# Fitting a helical minibinder to a DUF637 domain

How does a small protein recognize a surface that offers so little polar chemistry? Our target is a DUF637 domain-containing protein from Erwiniaceae, and the site is mostly helical and rich in isoleucine, leucine, valine and glycine. We approach it with a 64-residue minibinder built from two helices. Nothing here has been tested at the bench: every structure and every effect on binding is a model's prediction.

The target: MRELNNNEIASVAGAGLFSDIGKGVGFLVGSVIDQGASAGGLTTSCVDAVTQLGGGIGKILELNISGAINDIGAGVVGLLKYAIDSVNSLSLSANA

The starting binder: SPSHEGRVAIVKAPVRPILVIARSPTRIMVDAAEAAGSREARRAARIERRANRMIRETERLIAQ

In silico complex, binder last:
Amino acid sequence: MRELNNNEIASVAGAGLFSDIGKGVGFLVGSVIDQGASAGGLTTSCVDAVTQLGGGIGKILELNISGAINDIGAGVVGLLKYAIDSVNSLSLSANA
Amino acid sequence: SPSHEGRVAIVKAPVRPILVIARSPTRIMVDAAEAAGSREARRAARIERRANRMIRETERLIAQ
Repeated sequence: MRELNNNEIASVAGAGLFSDIGKGVGFLVGSVIDQGASAGGLTTSCVDAVTQLGGGIGKILELNISGAINDIGAGVVGLLKYAIDSVNSLSLSANA
Repeated sequence: SPSHEGRVAIVKAPVRPILVIARSPTRIMVDAAEAAGSREARRAARIERRANRMIRETERLIAQ
């Protein structure tokens, strides 16, 4: 019975590495985008979406396809919501 | 007015790369899902269709 899967968790610990690297890269990229958007007067943020997208790409390398679909899907949709929100909010924003 | 053009330029500059960047991960997700099985493929296809609708909506908003 492996409901808790302690040994499988230990053997898979390295399998989360690519997702963690992807999240790190996504966080850095997203943070740079958000810094630029803030300098341009935007209040929108994409870092969470880009982080999740990066994690999802990493899950493909880990052969975790179901998890990758979850994360890439949410990340892409989140990025596209960010784009829509940025267009809508900038019509009301003032440049400093 | 100059302020409208400046705001439009600021919006268009970061948004266009985002639309480009969104297409590649979506395609990668769909390809991986198709290799994994029909259930995964159907799920990824629904997400792809949603993403494509949102891209078209974003392009429409930019064109205004």

Each variant is made from, and compared with, the best design so far, which we call the template. Changes are always in the binder, and the target's residues are marked as such.

## 1. A33F and A36K

We begin on helix 1, where A33 rests on target I69 and A36 on target I65. Enlarging both is predicted to be severely damaging. The model cannot place this variant with confidence, perhaps because the alanines allow a close approach that longer side chains obstruct. Either change could be responsible.

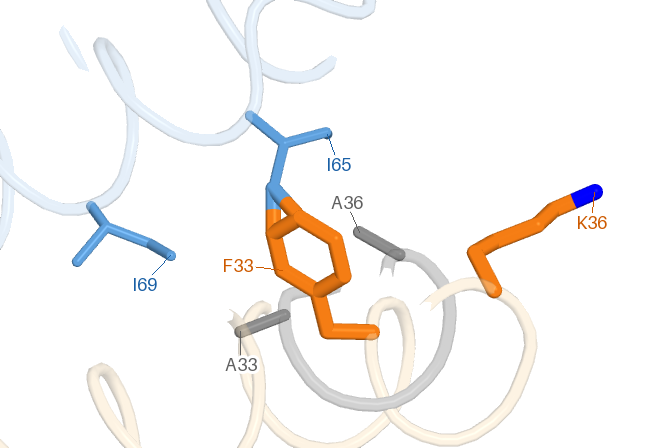
A33F and A36K beside target I65 and I69, with old side chains in gray, new ones in orange and target residues in blue. Throughout, dashed lines are the polar contacts of just the one model drawn; the description keeps to bonds found in a majority of the models.

## 2. I18F and E57Q

I18 lies against target L79 and Y82, while E57, on helix 2, just grazes target I84. Predicted affinity falls. F18 keeps both partners and adds target I33, and Q57 stays as peripheral as the glutamate. The contacts do not explain the decline.

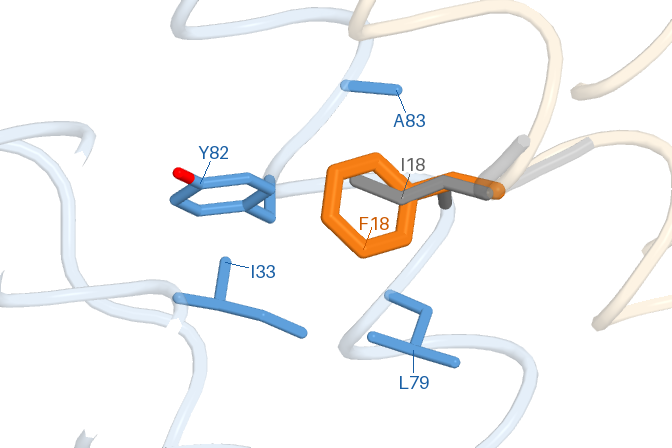
I18F with target I33, L79, Y82 and A83.

## 3. V11P and A51L

V11 touches target L90, and A51 only brushes target V76 and L80. By the model, this variant is less likely to bind. P11 has no stable partner. L51 reaches target V76 and T58 picks up target L80 and I84, but A22, A33 and I47 lose their contacts. Proline may disturb helix 1, or leucine may tilt the binder.

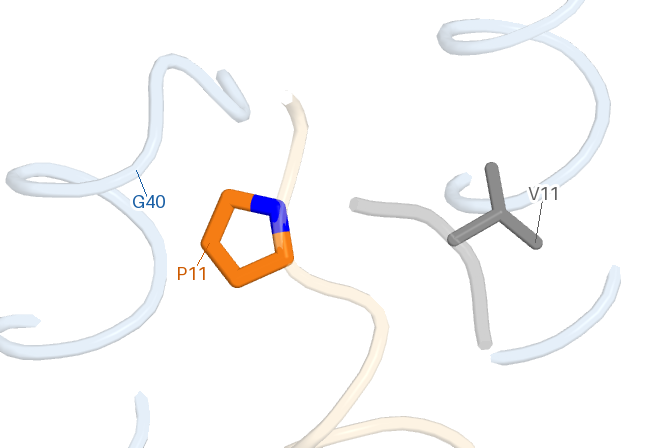
V11P near target G40, with the old binder superimposed on the new pose.

## 4. E40F and E57Y

Here aromatic rings replace E40, which leans on target I69, and E57, at the fringe of target I84. Predicted binding is essentially unchanged. F40 spreads across target I65, S66 and I69, and Y57 settles on target I84. Touching more surface is apparently not enough, and the starting design remains the template.

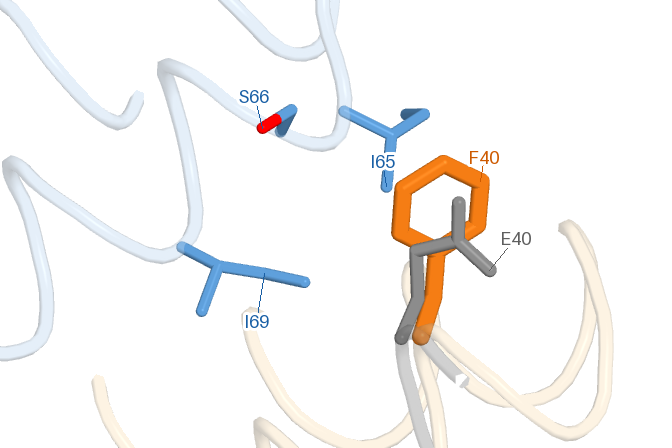
E40F with target I65, S66 and I69.

## 5. A36L and R43N

A36 sits on target I65. R43 lies along target I69 and hydrogen-bonds to target N70. Predicted affinity falls sharply. L36 still meets target I65, but N43 loses the hydrogen bond and scarcely reaches target I69. Elsewhere, A32 slides from target I60 to I65, and V8 gains target L90. Asparagine may be too short, and leucine too large.

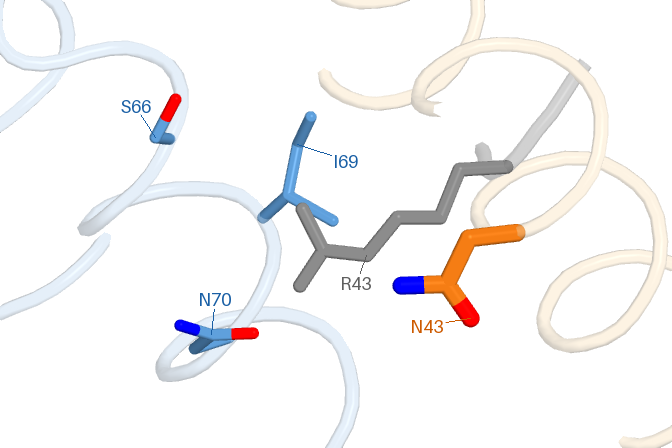
R43N with target S66, I69 and N70.

## 6. P17I and A22S

Back on helix 1, P17 has no lasting contact and A22 touches target L80. The pair is predicted to be advantageous, and this variant becomes the template. I17 meets target I33, and S22 keeps target L80. Further along, H4 gains target A94 and I10 gains target A39 and G40. Removing a proline may let the helix lie better along the target, though we cannot separate that from the serine.

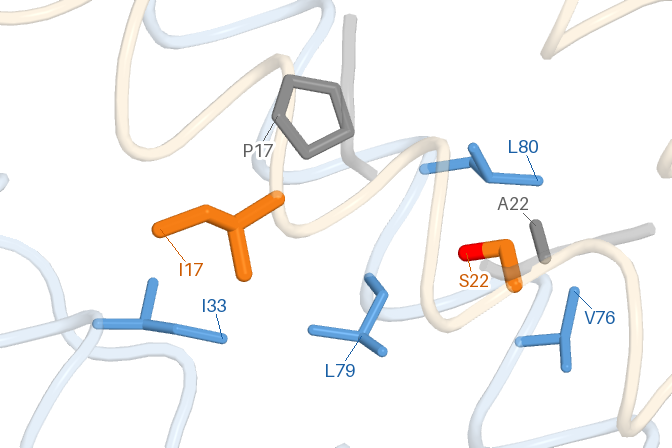
A22S and P17I with target I33, V76, L79 and L80.

## 7. E40D, R46E and R50E

These changes make helix 2 more acidic. E40 contacts target I69, R46 has no regular partner, and R50 rests on target V77. Predicted binding is improved, and we carry all three forward. The contacts stay the same, so the cause may be electrostatic: in the starting design, R50 lay close to the like charge of target K81.

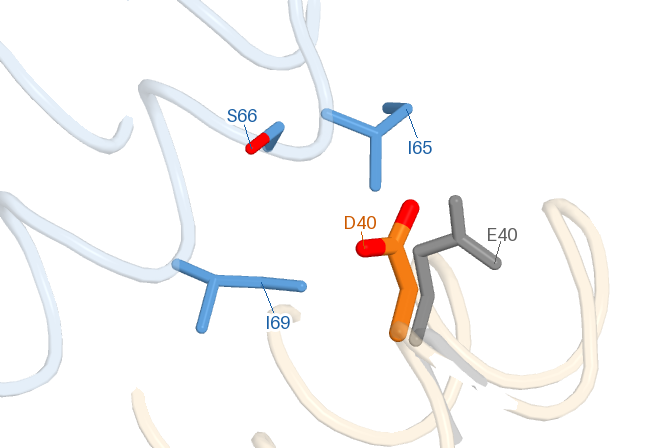
E40D with target I65, S66 and I69.

## 8. I10Q and A33V

In the template, I10 covers target A39 and G40, and A33 faces target I69. The model finds this variant far less likely to bind and gives it no reliable placement. Glutamine may suit that flat, nonpolar patch poorly. It is also possible that even valine crowds position 33, which would fit variant 1.

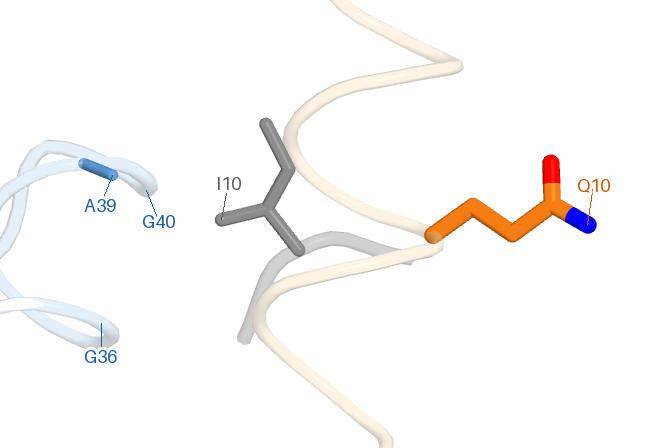
I10Q near target G36, A39 and G40, with the variant superimposed on the earlier design's pose.

## 9. I21R and M54E

Now charges replace I21, which touches target V50 and L79, and M54, which spans target V77, L80, K81 and I84. Predicted binding is greatly reduced, and no convincing complex emerges. A plausible reason is the cost of pulling charged groups out of water onto these largely nonpolar patches, though we cannot say which position matters more.

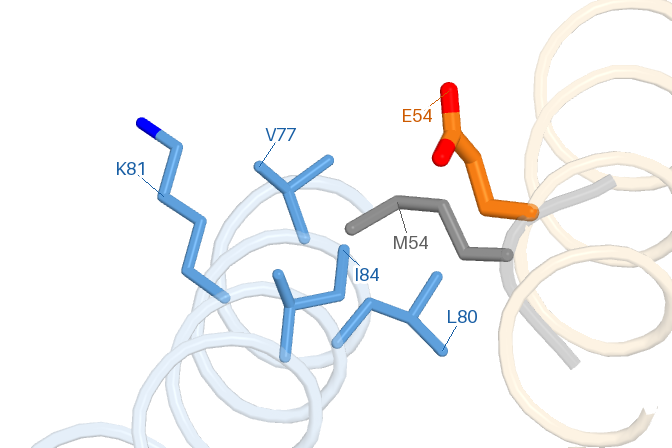
M54E with target V77, L80, K81 and I84.

## 10. A44D and E57D

A44 sits at the edge of target I69, and in this template E57 rests on target I84. Aspartate at both is predicted to be highly damaging, leaving the binding mode uncertain. Its short side chain holds charge near the backbone and favors helices less than either original residue, so both packing and helix stability may suffer.

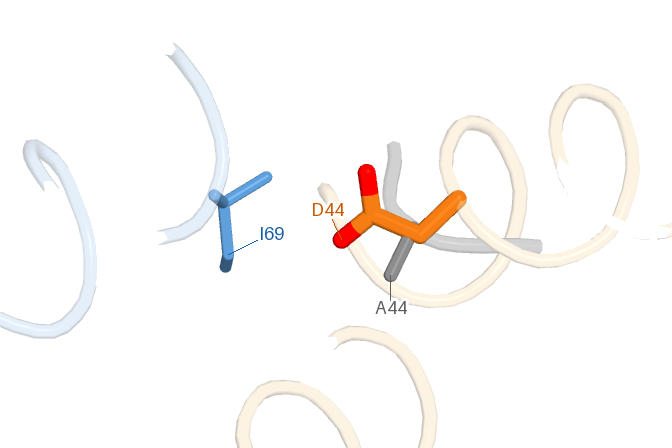
A44D beside target I69.

## 11. I47A and A51V

I47 lies over target G73, and A51, a turn away, skims target V76 and L80. Predicted affinity falls steeply. A47 loses its contact while V51 meets target V76. D40 and A44 gain contacts, but V8, V15 and I18 lose target L90, V87 and I33, respectively. As in variant 3, a larger residue at 51 accompanies distant losses, which suggests a shifted binder. The gap left over the target's glycine may also contribute.

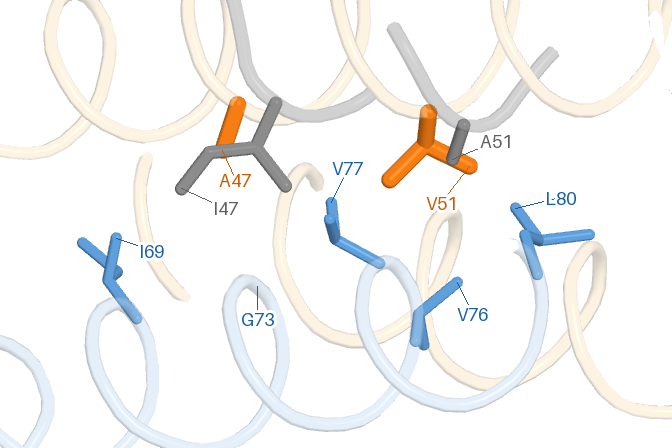
A51V and I47A with target I69, G73, V76, V77 and L80.

## 12. P14I and I62L

P14 faces target G36, and I62, near the end of helix 2, hardly reaches target V87. By the model, this variant is more likely to bind, so it takes over as the template. I14 covers target G36 and A37, L62 engages target V87, and V11 gains target S86. H4 releases target A94, and I17 and I18 release target I33. A more regular helix 1 and a closer fit at position 62 probably outweigh those losses.

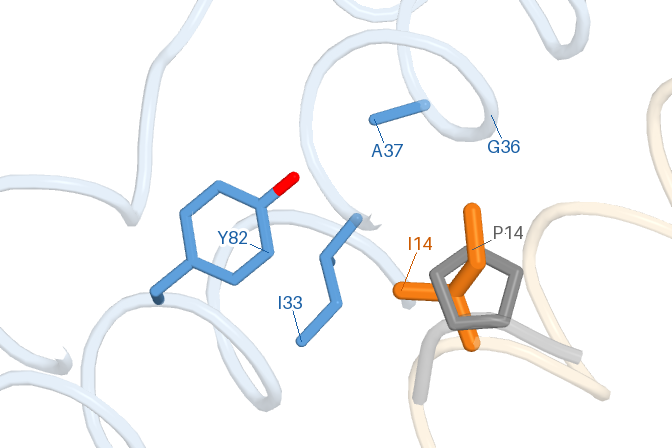
P14I with target I33, G36, A37 and Y82.

## 13. P25K and I47N

P25 contacts target L53 and I57, and I47 covers target G73. These changes are predicted to be tolerated, with no real gain, and we keep the template. K25 retains only target L53. N47 still covers target G73 and adds a hydrogen bond to the backbone of target I69, which may offset packing lost at I21 and M54.

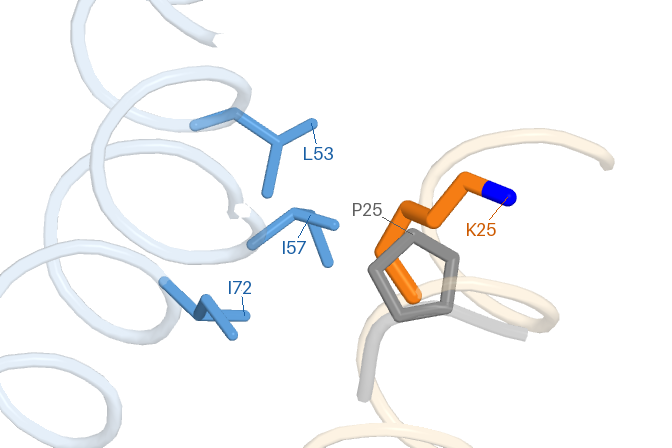
P25K with target L53, I57 and I72.

## 14. R7K and V11I

R7 touches target G40, while V11 nestles among target G40, L42, S86 and L90. Predicted affinity holds about level, so the template stays. K7 and I11 keep the same partners, as we might expect when the chemistry changes so little.

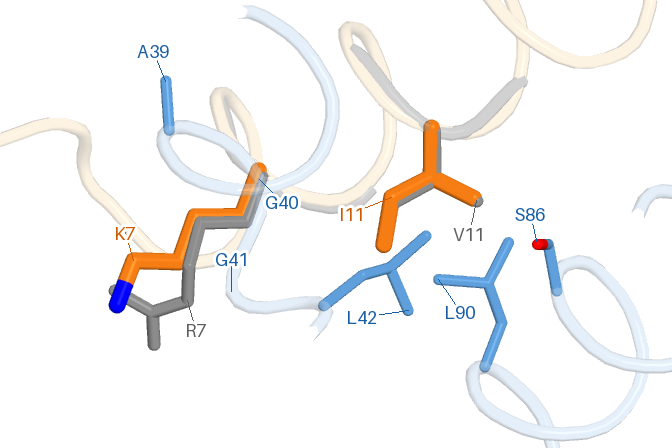
V11I and R7K with target A39, G40, G41, L42, S86 and L90.

## 15. I14Q and L61R

I14 lies on target G36 and A37, and L61 bridges target I84 and V87. With polar residues in their place, predicted binding is reduced. Q14 makes only glancing contacts, and R61 keeps just target V87. R7 and V11 also come off target G40, and E57 off target I84. Both patches seem to prefer hydrocarbon, although their effects are mixed here.

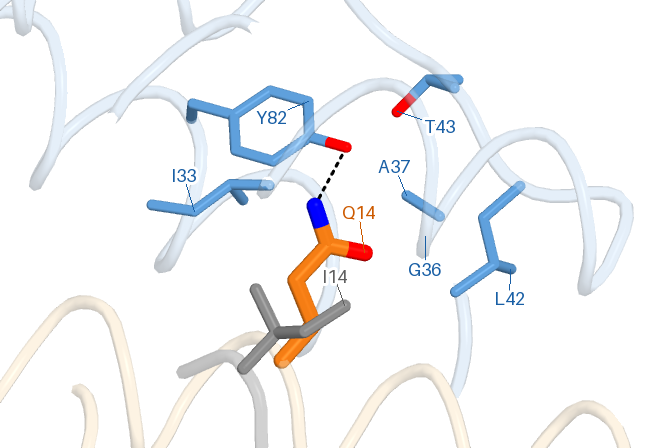
I14Q with target I33, G36, A37, L42, T43 and Y82.

## 16. E50Y and L62R

E50 now only brushes target V77, while L62 rests on target V87. This combination is predicted to be damaging. Y50 does settle on target V77, but R62 finds no steady partner and E57 loses target I84. The ring may not make up for the lost leucine contact or the lost negative charge.

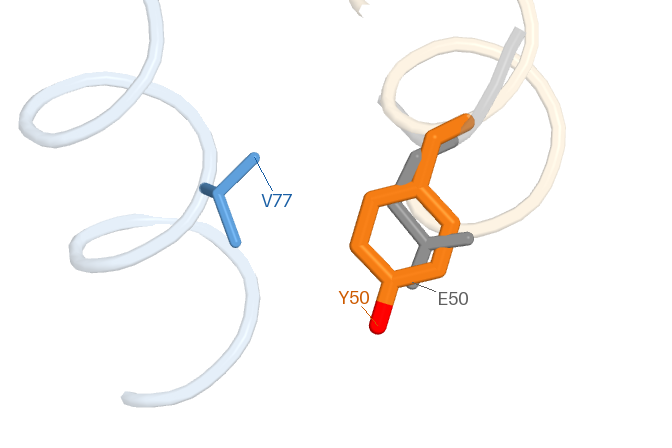
E50Y beside target V77.

## 17. P25G and M54K

P25 sits against target L53 and I57, and M54 against target V77, L80, K81 and I84. Predicted affinity rises, and both changes enter the template. G25 barely meets the target, and I21 leaves target L79, but I28 gains target I57 and I14 gains target I33. K54 keeps target V77, L80 and I84.

Glycine may make room for the helix to settle, since lysine at 25 brought no gain in variant 13. At 54, lysine's long hydrocarbon stem can probably stand in for methionine in a way the shorter glutamate of variant 9 may not.

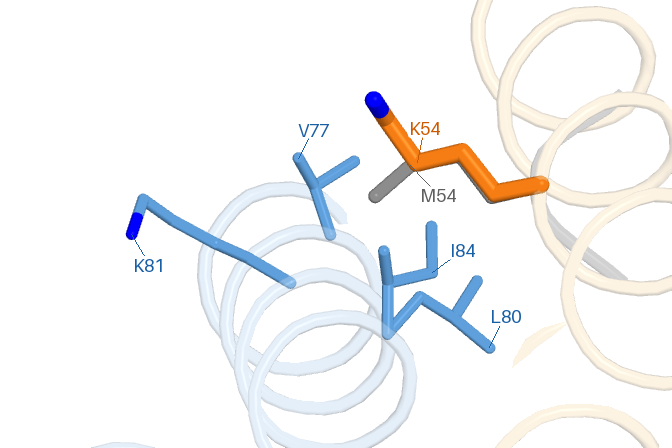
M54K with target V77, L80, K81 and I84.

## 18. I28M, D40M and R43Y

I28 touches target I57, and D40 touches target I65 and I69. R43 lies on target I69 and hydrogen-bonds to target S66 and N70. The model predicts binding much as before, so the template stands. M28 keeps its partner, and M40 trades target I65 for S66. Y43 preserves the packing and the bond to target N70, suggesting that tyrosine has the reach asparagine lacked.

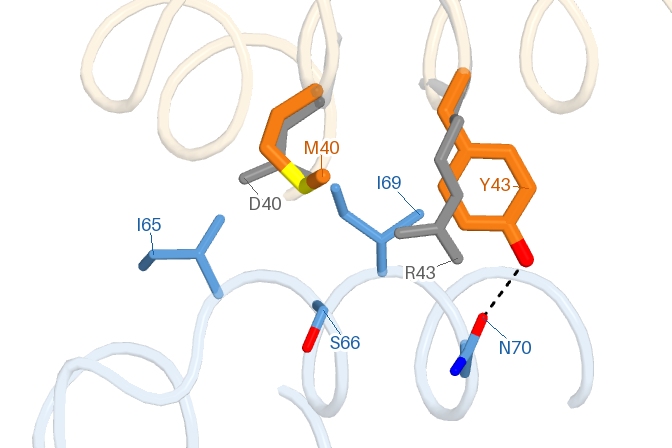
R43Y and D40M with target I65, S66, I69 and N70.

## What this target wants

The best design is variant 17, which carries P14I, P17I, A22S, P25G, E40D, R46E, R50E, M54K and I62L. It is predicted to bind far better than the start, and the model is confident of its interface.

Its sequence: SPSHEGRVAIVKAIVRIILVISRSGTRIMVDAAEAAGSRDARRAAEIEREANRKIRETERLLAQ

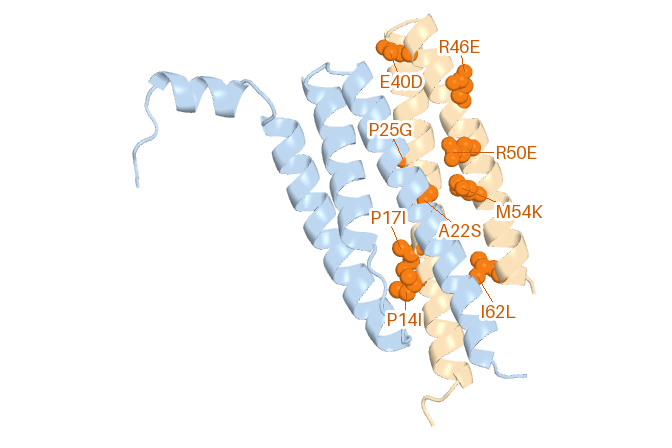
The final complex, with the target in pale blue, the binder in pale orange and side chains that differ from the start as orange spheres.

Because changes always came in groups, each single-position preference is an inference. The predictions favor an extended aliphatic face. On helix 1, I10, V11 and I14 cover the target's glycine-rich stretch from G36 to L42, while V15 and I18 meet the target helix bearing L79, Y82, A83 and V87. I28 and M29 reach target I57, I69 and I72. On helix 2, I55, L61 and L62 cover target L80, I84 and V87.

They also favor small residues at 25, 33, 36 and 51, and a long hydrocarbon stem at 54. Position 43 seems to need a long hydrogen-bonding side chain that reaches target N70, and position 47 enough bulk to cover target G73. Position 40 accepts varied chemistry, and the acidic pair at 46 and 50 is favored over the original arginines.

What the predictions discourage is proline at 11, 14 or 17, aspartate at 44 and 57 together, and polar replacements for the aliphatic residues at 10, 14, 21, 61 and 62. Extra contact alone does not raise predicted affinity; the model seems to reward side chains that let both helices lie close along the target.